# Substitutions in an antibody Fv against a DUF4304 protein

The target was a DUF4304 domain-containing protein from Bacteroidota.

Target sequence: MMTMLSNDVLKHFGFLVNEFGFVKLPEYHYVREIHNEFAGGGMIIKLTYDGGFWLNILVPKFDISPILNGEKRTVDYDNSLFKVYDLGNLDLDKKIYNAVSIENFSEKELWYYARLLRENPEILKGDLRKLKWKFWLLKKLRLR

Starting Fv, with heavy (H:) and light (L:) chains each numbered sequentially: VH: DVQLQESGPSLVKPSQTLSLTCSVTGDSVASRSWSWIRKFPGNRLEYMGYVLSSGSTYYNPSLKSRISITRDTSKNQYYLDLNSVTTEDTATYYCANYPGDYWGQGTLVTVSA VL: DIVLTQSPATLSVTPGNSVSLSCRASQSVDFFLHWYQQKSHESPRLLIKAASDRESGIPSRFSGSGSGTDFTLSINSVETEDFGMYFCQQSLTNPLTFGGGTKLEIK

A model of the two together, with the target as the first chain:
Amino acid sequence: MMTMLSNDVLKHFGFLVNEFGFVKLPEYHYVREIHNEFAGGGMIIKLTYDGGFWLNILVPKFDISPILNGEKRTVDYDNSLFKVYDLGNLDLDKKIYNAVSIENFSEKELWYYARLLRENPEILKGDLRKLKWKFWLLKKLRLR
Amino acid sequence: DVQLQESGPSLVKPSQTLSLTCSVTGDSVASRSWSWIRKFPGNRLEYMGYVLSSGSTYYNPSLKSRISITRDTSKNQYYLDLNSVTTEDTATYYCANYPGDYWGQGTLVTVSA
Amino acid sequence: DIVLTQSPATLSVTPGNSVSLSCRASQSVDFFLHWYQQKSHESPRLLIKAASDRESGIPSRFSGSGSGTDFTLSINSVETEDFGMYFCQQSLTNPLTFGGGTKLEIK
């Protein structure tokens, strides 16, 4: 039986593939973490599960063709290989989050992260200036 | 509206390199991901590979040692090179965007001595 | 590689009747299954993306259903312009693969 975790990720983030031309990279496990990644727009969108989900946007400093062709990654959050935008540590907007009636907590996290990305299509098209500005703004909203 | 047009030779001799050009209008070749797909006699389609907007490439393992996909942003074109062709590479070749909502008209390439 | 098996290979239909075309995957492709039409001397045309999402400009008589391994393209009230080849394609796992096709022809 396919895991519900993998199906939920594909359900909520399949739009990256179907609408924005991202490619799904193979799921991998590191220690107790489950990693699902989508490559496109000059970035990798990564969902990490370890009792909850968080969202990272990774901007590679290298050609990812080997990864597309199935070569195993050797490091995760290495600043020498990626510029990392950690969106999973941002506070959720309680108003938006609480207005949605999704009973599964992990699915509600996926829905919220997918919505955050959908609201920023220029970032998904590779606008790194907007990514940096939006990341700064989202951090400011968390700190209020 | 995005438009794609294949160009290149219609006849290539065995052992030579097949080189095709896809000319893109209506959007920048650097802003999207692009594919090469071929249709063999008998209606079998093969997804040959793609290049992401970042320039990173994927190649079908059946072609990996022979295939290259490249881009020229100044000409707004992307290319297919297929080395060491045989008669089994005779097919209609299509360029398309990834995920596949825009296609070129296709070009038949025959590999024959 | 994920093998997509289309059936039947040929489907003869009188215009005005409805048909269903089958695509079965050798392993789950979730919703990452797309349908293309290809008429003689034309390029493939995307009809349905993500199992059920009709592409802009495609007539409403075309619909898609299914998920996982079993998918159906339905054509209500087939018109003469609908005759040709139909292919399914999966986009979940590299290498991306196509089905062998179904030829829709006039009875």

All structures and effects described here were computed, and none was confirmed by experiment.

## 1. L:Asp30 to Ser

This CDR-L1 substitution was expected to strengthen the complex. Aspartate had rested against Leu10 in a target helix, and serine kept that contact while also reaching target Met2. Removing a charge beside hydrophobic side chains probably helped. The mutant became the running best.

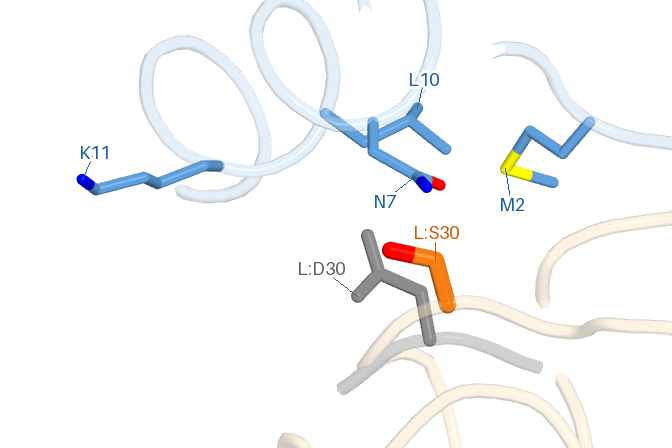
L:Asp30 to Ser near target Met2, Leu10 and Lys11, with the old side chain gray, the new one orange and target residues blue. These views use one predicted model apiece and draw its polar contacts as dashes; the text goes by what most predictions agree on, which may be fewer bonds.

## 2. H:Ser56 to Asp

Aspartate at this CDR-H2 position rendered the binder far less potent in the prediction. Serine had packed against target Ile64 and hydrogen-bonded to both its backbone and target Asp63. The mutant could not be placed reliably, plausibly because aspartate lacks the hydroxyl donor and would repel Asp63. Serine stayed.

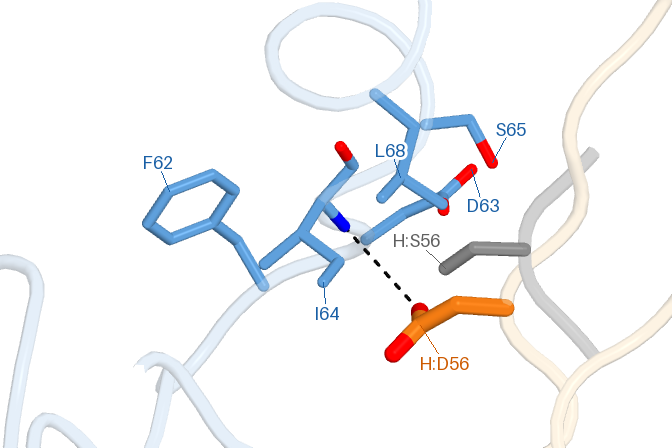
H:Ser56 to Asp beside target Asp63, Ile64 and Ser65.

## 3. H:Leu52 to Phe

After this CDR-H2 substitution, predicted affinity was much lower. Leucine had touched target Val23 and Leu68, whereas the mutant had no dependable binding orientation. Phenylalanine is also hydrophobic, but its rigid ring may have fitted the space poorly. Leucine was retained.

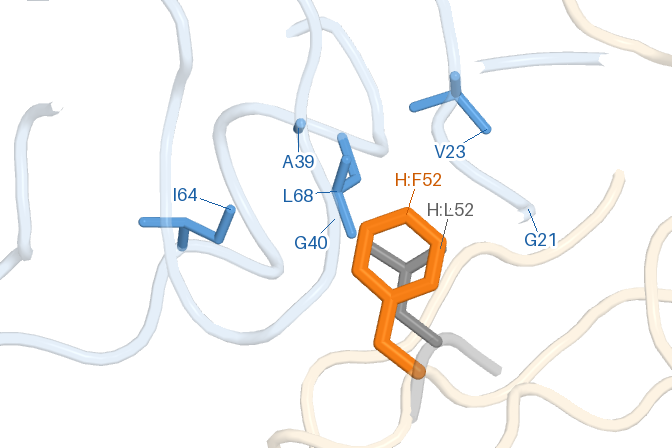
H:Leu52 to Phe among target Val23, Ala39 and Leu68.

## 4. L:Leu96 to Tyr

Tyrosine here in CDR-L3 was expected to give a stronger complex. Leucine had made no consistent target contact, and the longer tyrosine just grazed Val23 on a target strand. It may have filled spare room, although so light a contact hardly explained the gain. The substitution joined L:Ser30 in the running best.

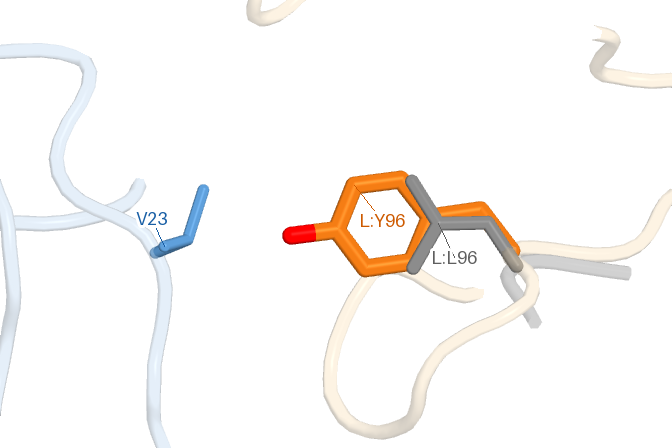
L:Leu96 to Tyr near target Val23.

## 5. H:Leu52 to Ile

Relative to the running best, this mutant was predicted to be far less potent. Leucine now contacted target Ala39 as well as Val23 and Leu68, but isoleucine yielded no reliable complex. The two are isomers that branch at different carbons, which suggested that shape mattered beyond hydrophobicity. The mutant was dropped.

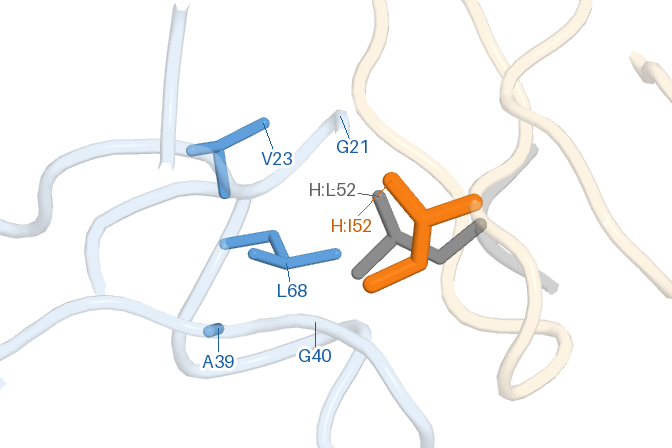
H:Leu52 to Ile, overlaid on the earlier design's pose, with target Val23, Ala39 and Leu68.

## 6. H:Ser53 to Asn

After this CDR-H2 substitution, computed affinity was about the same. Serine had brushed the target loop at Gly41 and Gly42. Asparagine did likewise and also grazed target Lys125, while elsewhere L:Ala50 came against target Asn18. Position 53 seemed peripheral enough to accept either polar residue, and serine was kept.

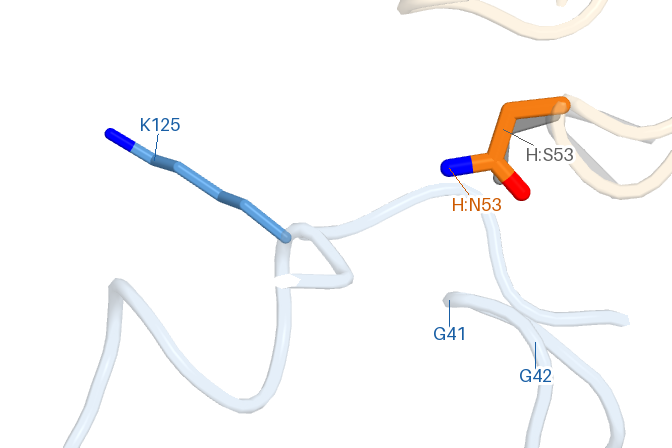
H:Ser53 to Asn near target Gly41, Gly42 and Lys125.

## 7. L:Phe32 to Thr

This CDR-L1 substitution was expected to weaken the complex greatly. The ring had covered target Leu10, Gly14 and Val17, along one helical face where glycine leaves room for a large partner. With threonine, placement on the target became uncertain, probably because a short, polar side chain could not span this patch. Phenylalanine remained.

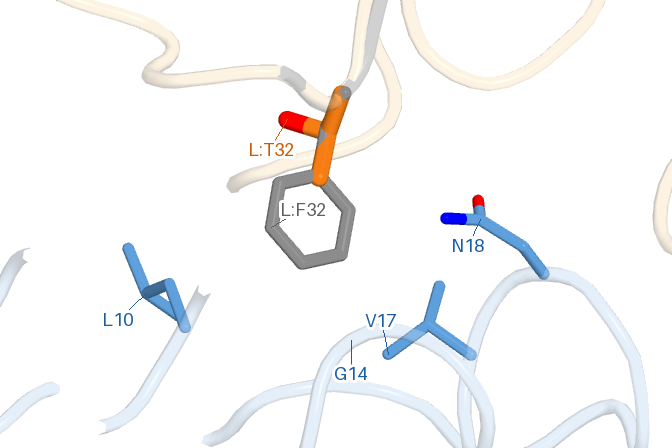
L:Phe32 to Thr, overlaid on the earlier design's pose, with target Leu10, Gly14 and Val17.

## 8. H:Tyr98 to Leu

Leucine at this CDR-H3 position made the binder more potent in the prediction. Tyrosine had lain against target Gly21, Phe22 and Val23 and hydrogen-bonded to the Phe22 backbone. Leucine kept only the Gly21 contact, so its own interactions did not explain the gain. However, H:Pro99 and L:Ala50 now both met target Asn18, suggesting that the smaller residue let nearby loops settle closer. The mutant became the running best.

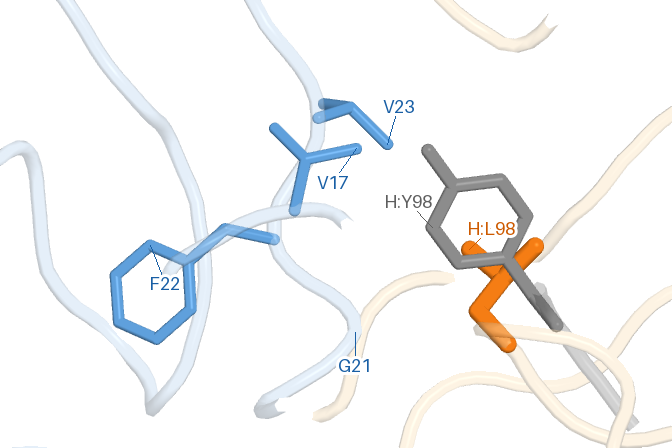
H:Tyr98 to Leu beside target Gly21, Phe22 and Val23.

## 9. H:Leu52 to Asn

With asparagine at this position, predicted affinity fell sharply. Leucine's packing against target Val23, Ala39 and Leu68 gave way to an uncertain binding mode. Asparagine branches like leucine, but its polar amide was presumably ill suited to these nonpolar neighbours. Leucine stayed.

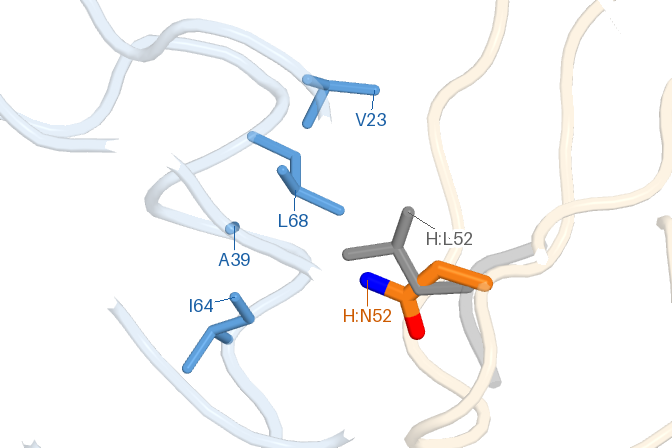
H:Leu52 to Asn, overlaid on the earlier design's pose, with target Val23, Ala39 and Leu68.

## 10. H:Leu52 to Tyr

This mutant was expected to form a much weaker complex. Tyrosine still touched target Val23 and Leu68 but lost Ala39, while L:Phe32 gained a contact with target Asn18. As with phenylalanine, the ring probably could not sit as leucine had. It was not adopted.

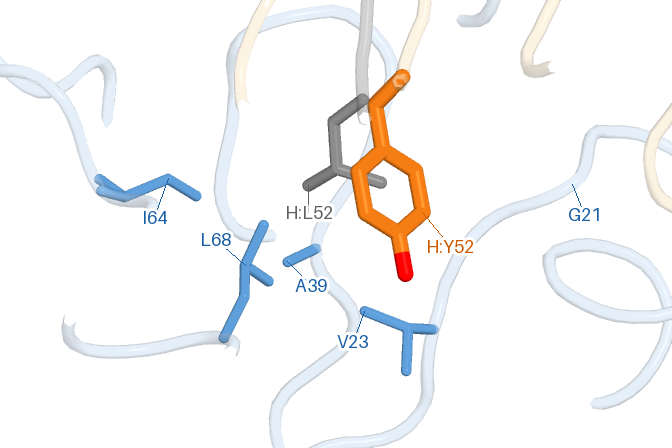
H:Leu52 to Tyr among target Val23, Ala39 and Leu68.

## 11. L:Phe32 to Val

Valine left the binder far less potent than the running best, according to the prediction. Without the ring across target Leu10, Gly14 and Val17, no trustworthy arrangement emerged. Nonpolar valine fared like threonine, pointing to lost size and flat surface as the likely shared cause. Phenylalanine was kept.

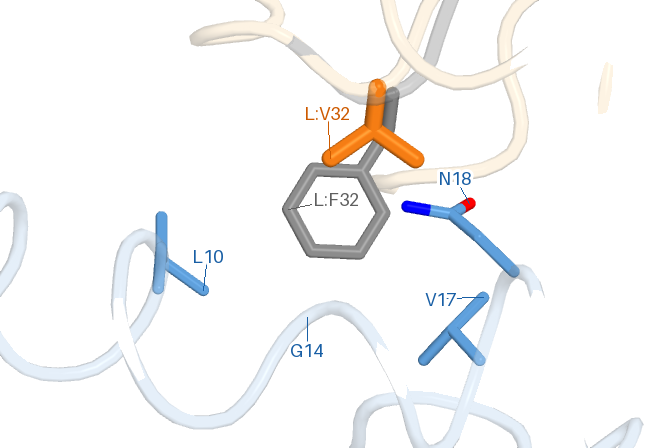
L:Phe32 to Val, overlaid on the earlier design's pose, with target Leu10, Gly14 and Val17.

## 12. H:Leu52 to Val

After this substitution, modelled affinity was far lower. Leucine had bridged target Val23, Ala39 and Leu68, but the mutant could not be positioned with confidence. Valine branches next to the backbone, like isoleucine, and is shorter, so it probably lacked both the shape and the reach. Leucine again remained.

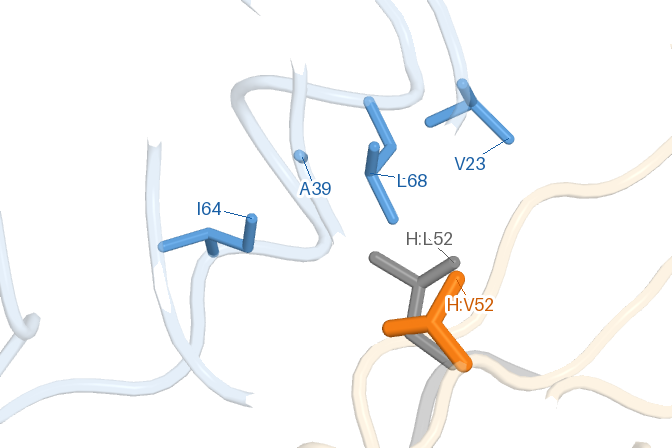
H:Leu52 to Val, overlaid on the earlier design's pose, with target Val23, Ala39 and Leu68.

## 13. L:Ala50 to Gly

This CDR-L2 substitution was expected to leave the complex essentially unchanged. Alanine had packed against target Asn18, which glycine only skimmed. The methyl group apparently contributed little, and the running best kept alanine.

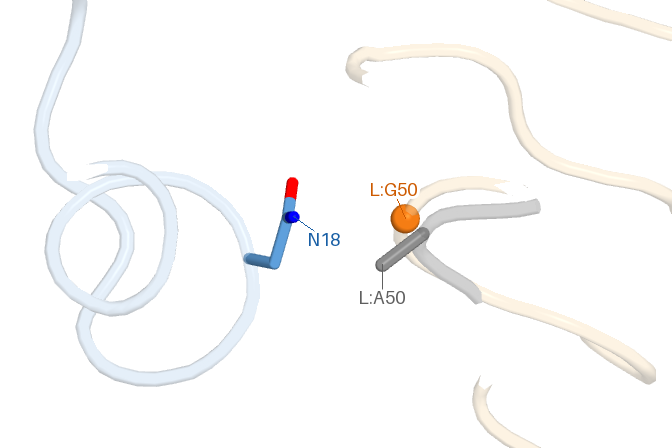
L:Ala50 to Gly beside target Asn18.

## 14. L:His34 to Asn

This CDR-L1 mutant was predicted to be about as potent as the running best. Histidine and asparagine each made only glancing contact with target Asn18, so little seemed to depend on the choice. Histidine was retained.

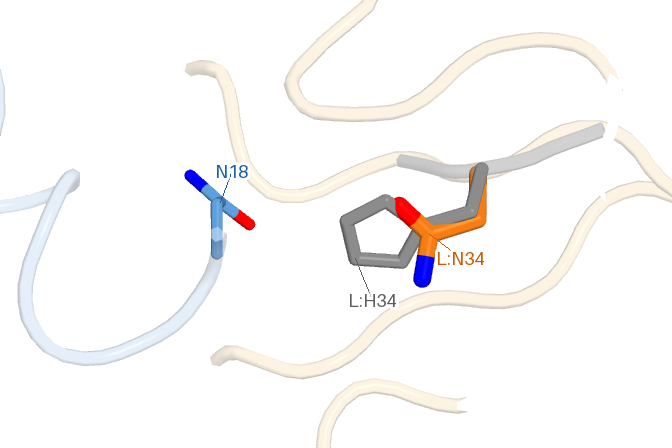
L:His34 to Asn near target Asn18.

## 15. L:Phe31 to His

With histidine at this CDR-L1 position, computed affinity was roughly the same. Phenylalanine had packed against target Leu10, Lys11 and Gly14, whereas histidine touched these and Asn18 only lightly. Close packing here was apparently dispensable, at least with a ring still present. Phenylalanine stayed.

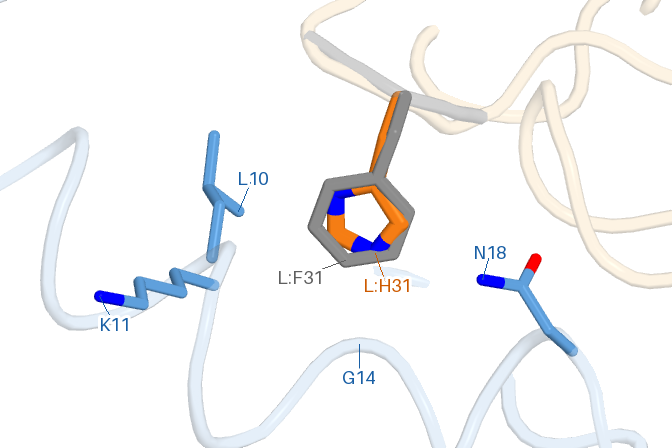
L:Phe31 to His near target Leu10, Lys11, Gly14 and Asn18.

## What the predictions favored

The best design overall was mutant 8, which combined L:Asp30 to Ser, L:Leu96 to Tyr and H:Tyr98 to Leu. Its interface was modelled with confidence, and it was predicted to bind far better than the starting Fv.

Final sequences: VH: DVQLQESGPSLVKPSQTLSLTCSVTGDSVASRSWSWIRKFPGNRLEYMGYVLSSGSTYYNPSLKSRISITRDTSKNQYYLDLNSVTTEDTATYYCANLPGDYWGQGTLVTVSA VL: DIVLTQSPATLSVTPGNSVSLSCRASQSVSFFLHWYQQKSHESPRLLIKAASDRESGIPSRFSGSGSGTDFTLSINSVETEDFGMYFCQQSLTNPYTFGGGTKLEIK

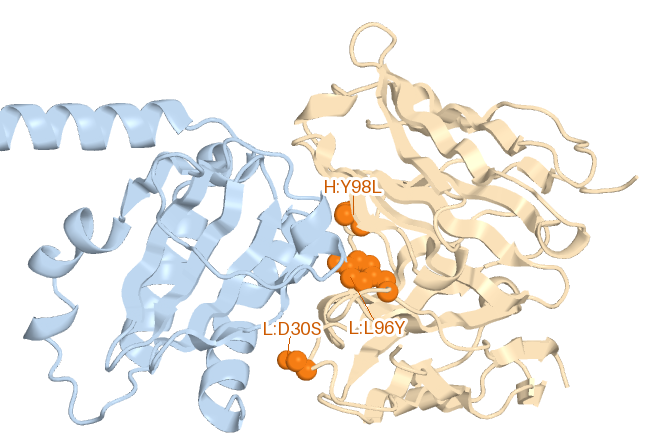
The whole final complex, with the target pale blue, the binder pale orange and side chains that differ from the start as orange spheres.

The predictions favored leucine at H:52 against target Val23, Ala39 and Leu68, a small hydrogen-bond donor at H:56 beside target Asp63, and a broad ring at L:32 over target Leu10, Gly14 and Val17. Untested supporting contacts included H:Tyr50 on target Val23, H:Tyr58 on target Leu68 and Asn69, and hydrogen bonds from H:Thr57 and H:Tyr59 to the target's Ser65–Asn69 stretch.

Around these anchors, the models preferred a small, neutral residue at L:30, tyrosine at L:96 and leucine over tyrosine at H:98. Positions H:53, L:31, L:34 and L:50 each tolerated the one alternative tried. The choices to avoid were a negative charge at H:56, short side chains at L:32, and aromatic, polar or beta-branched replacements at H:52.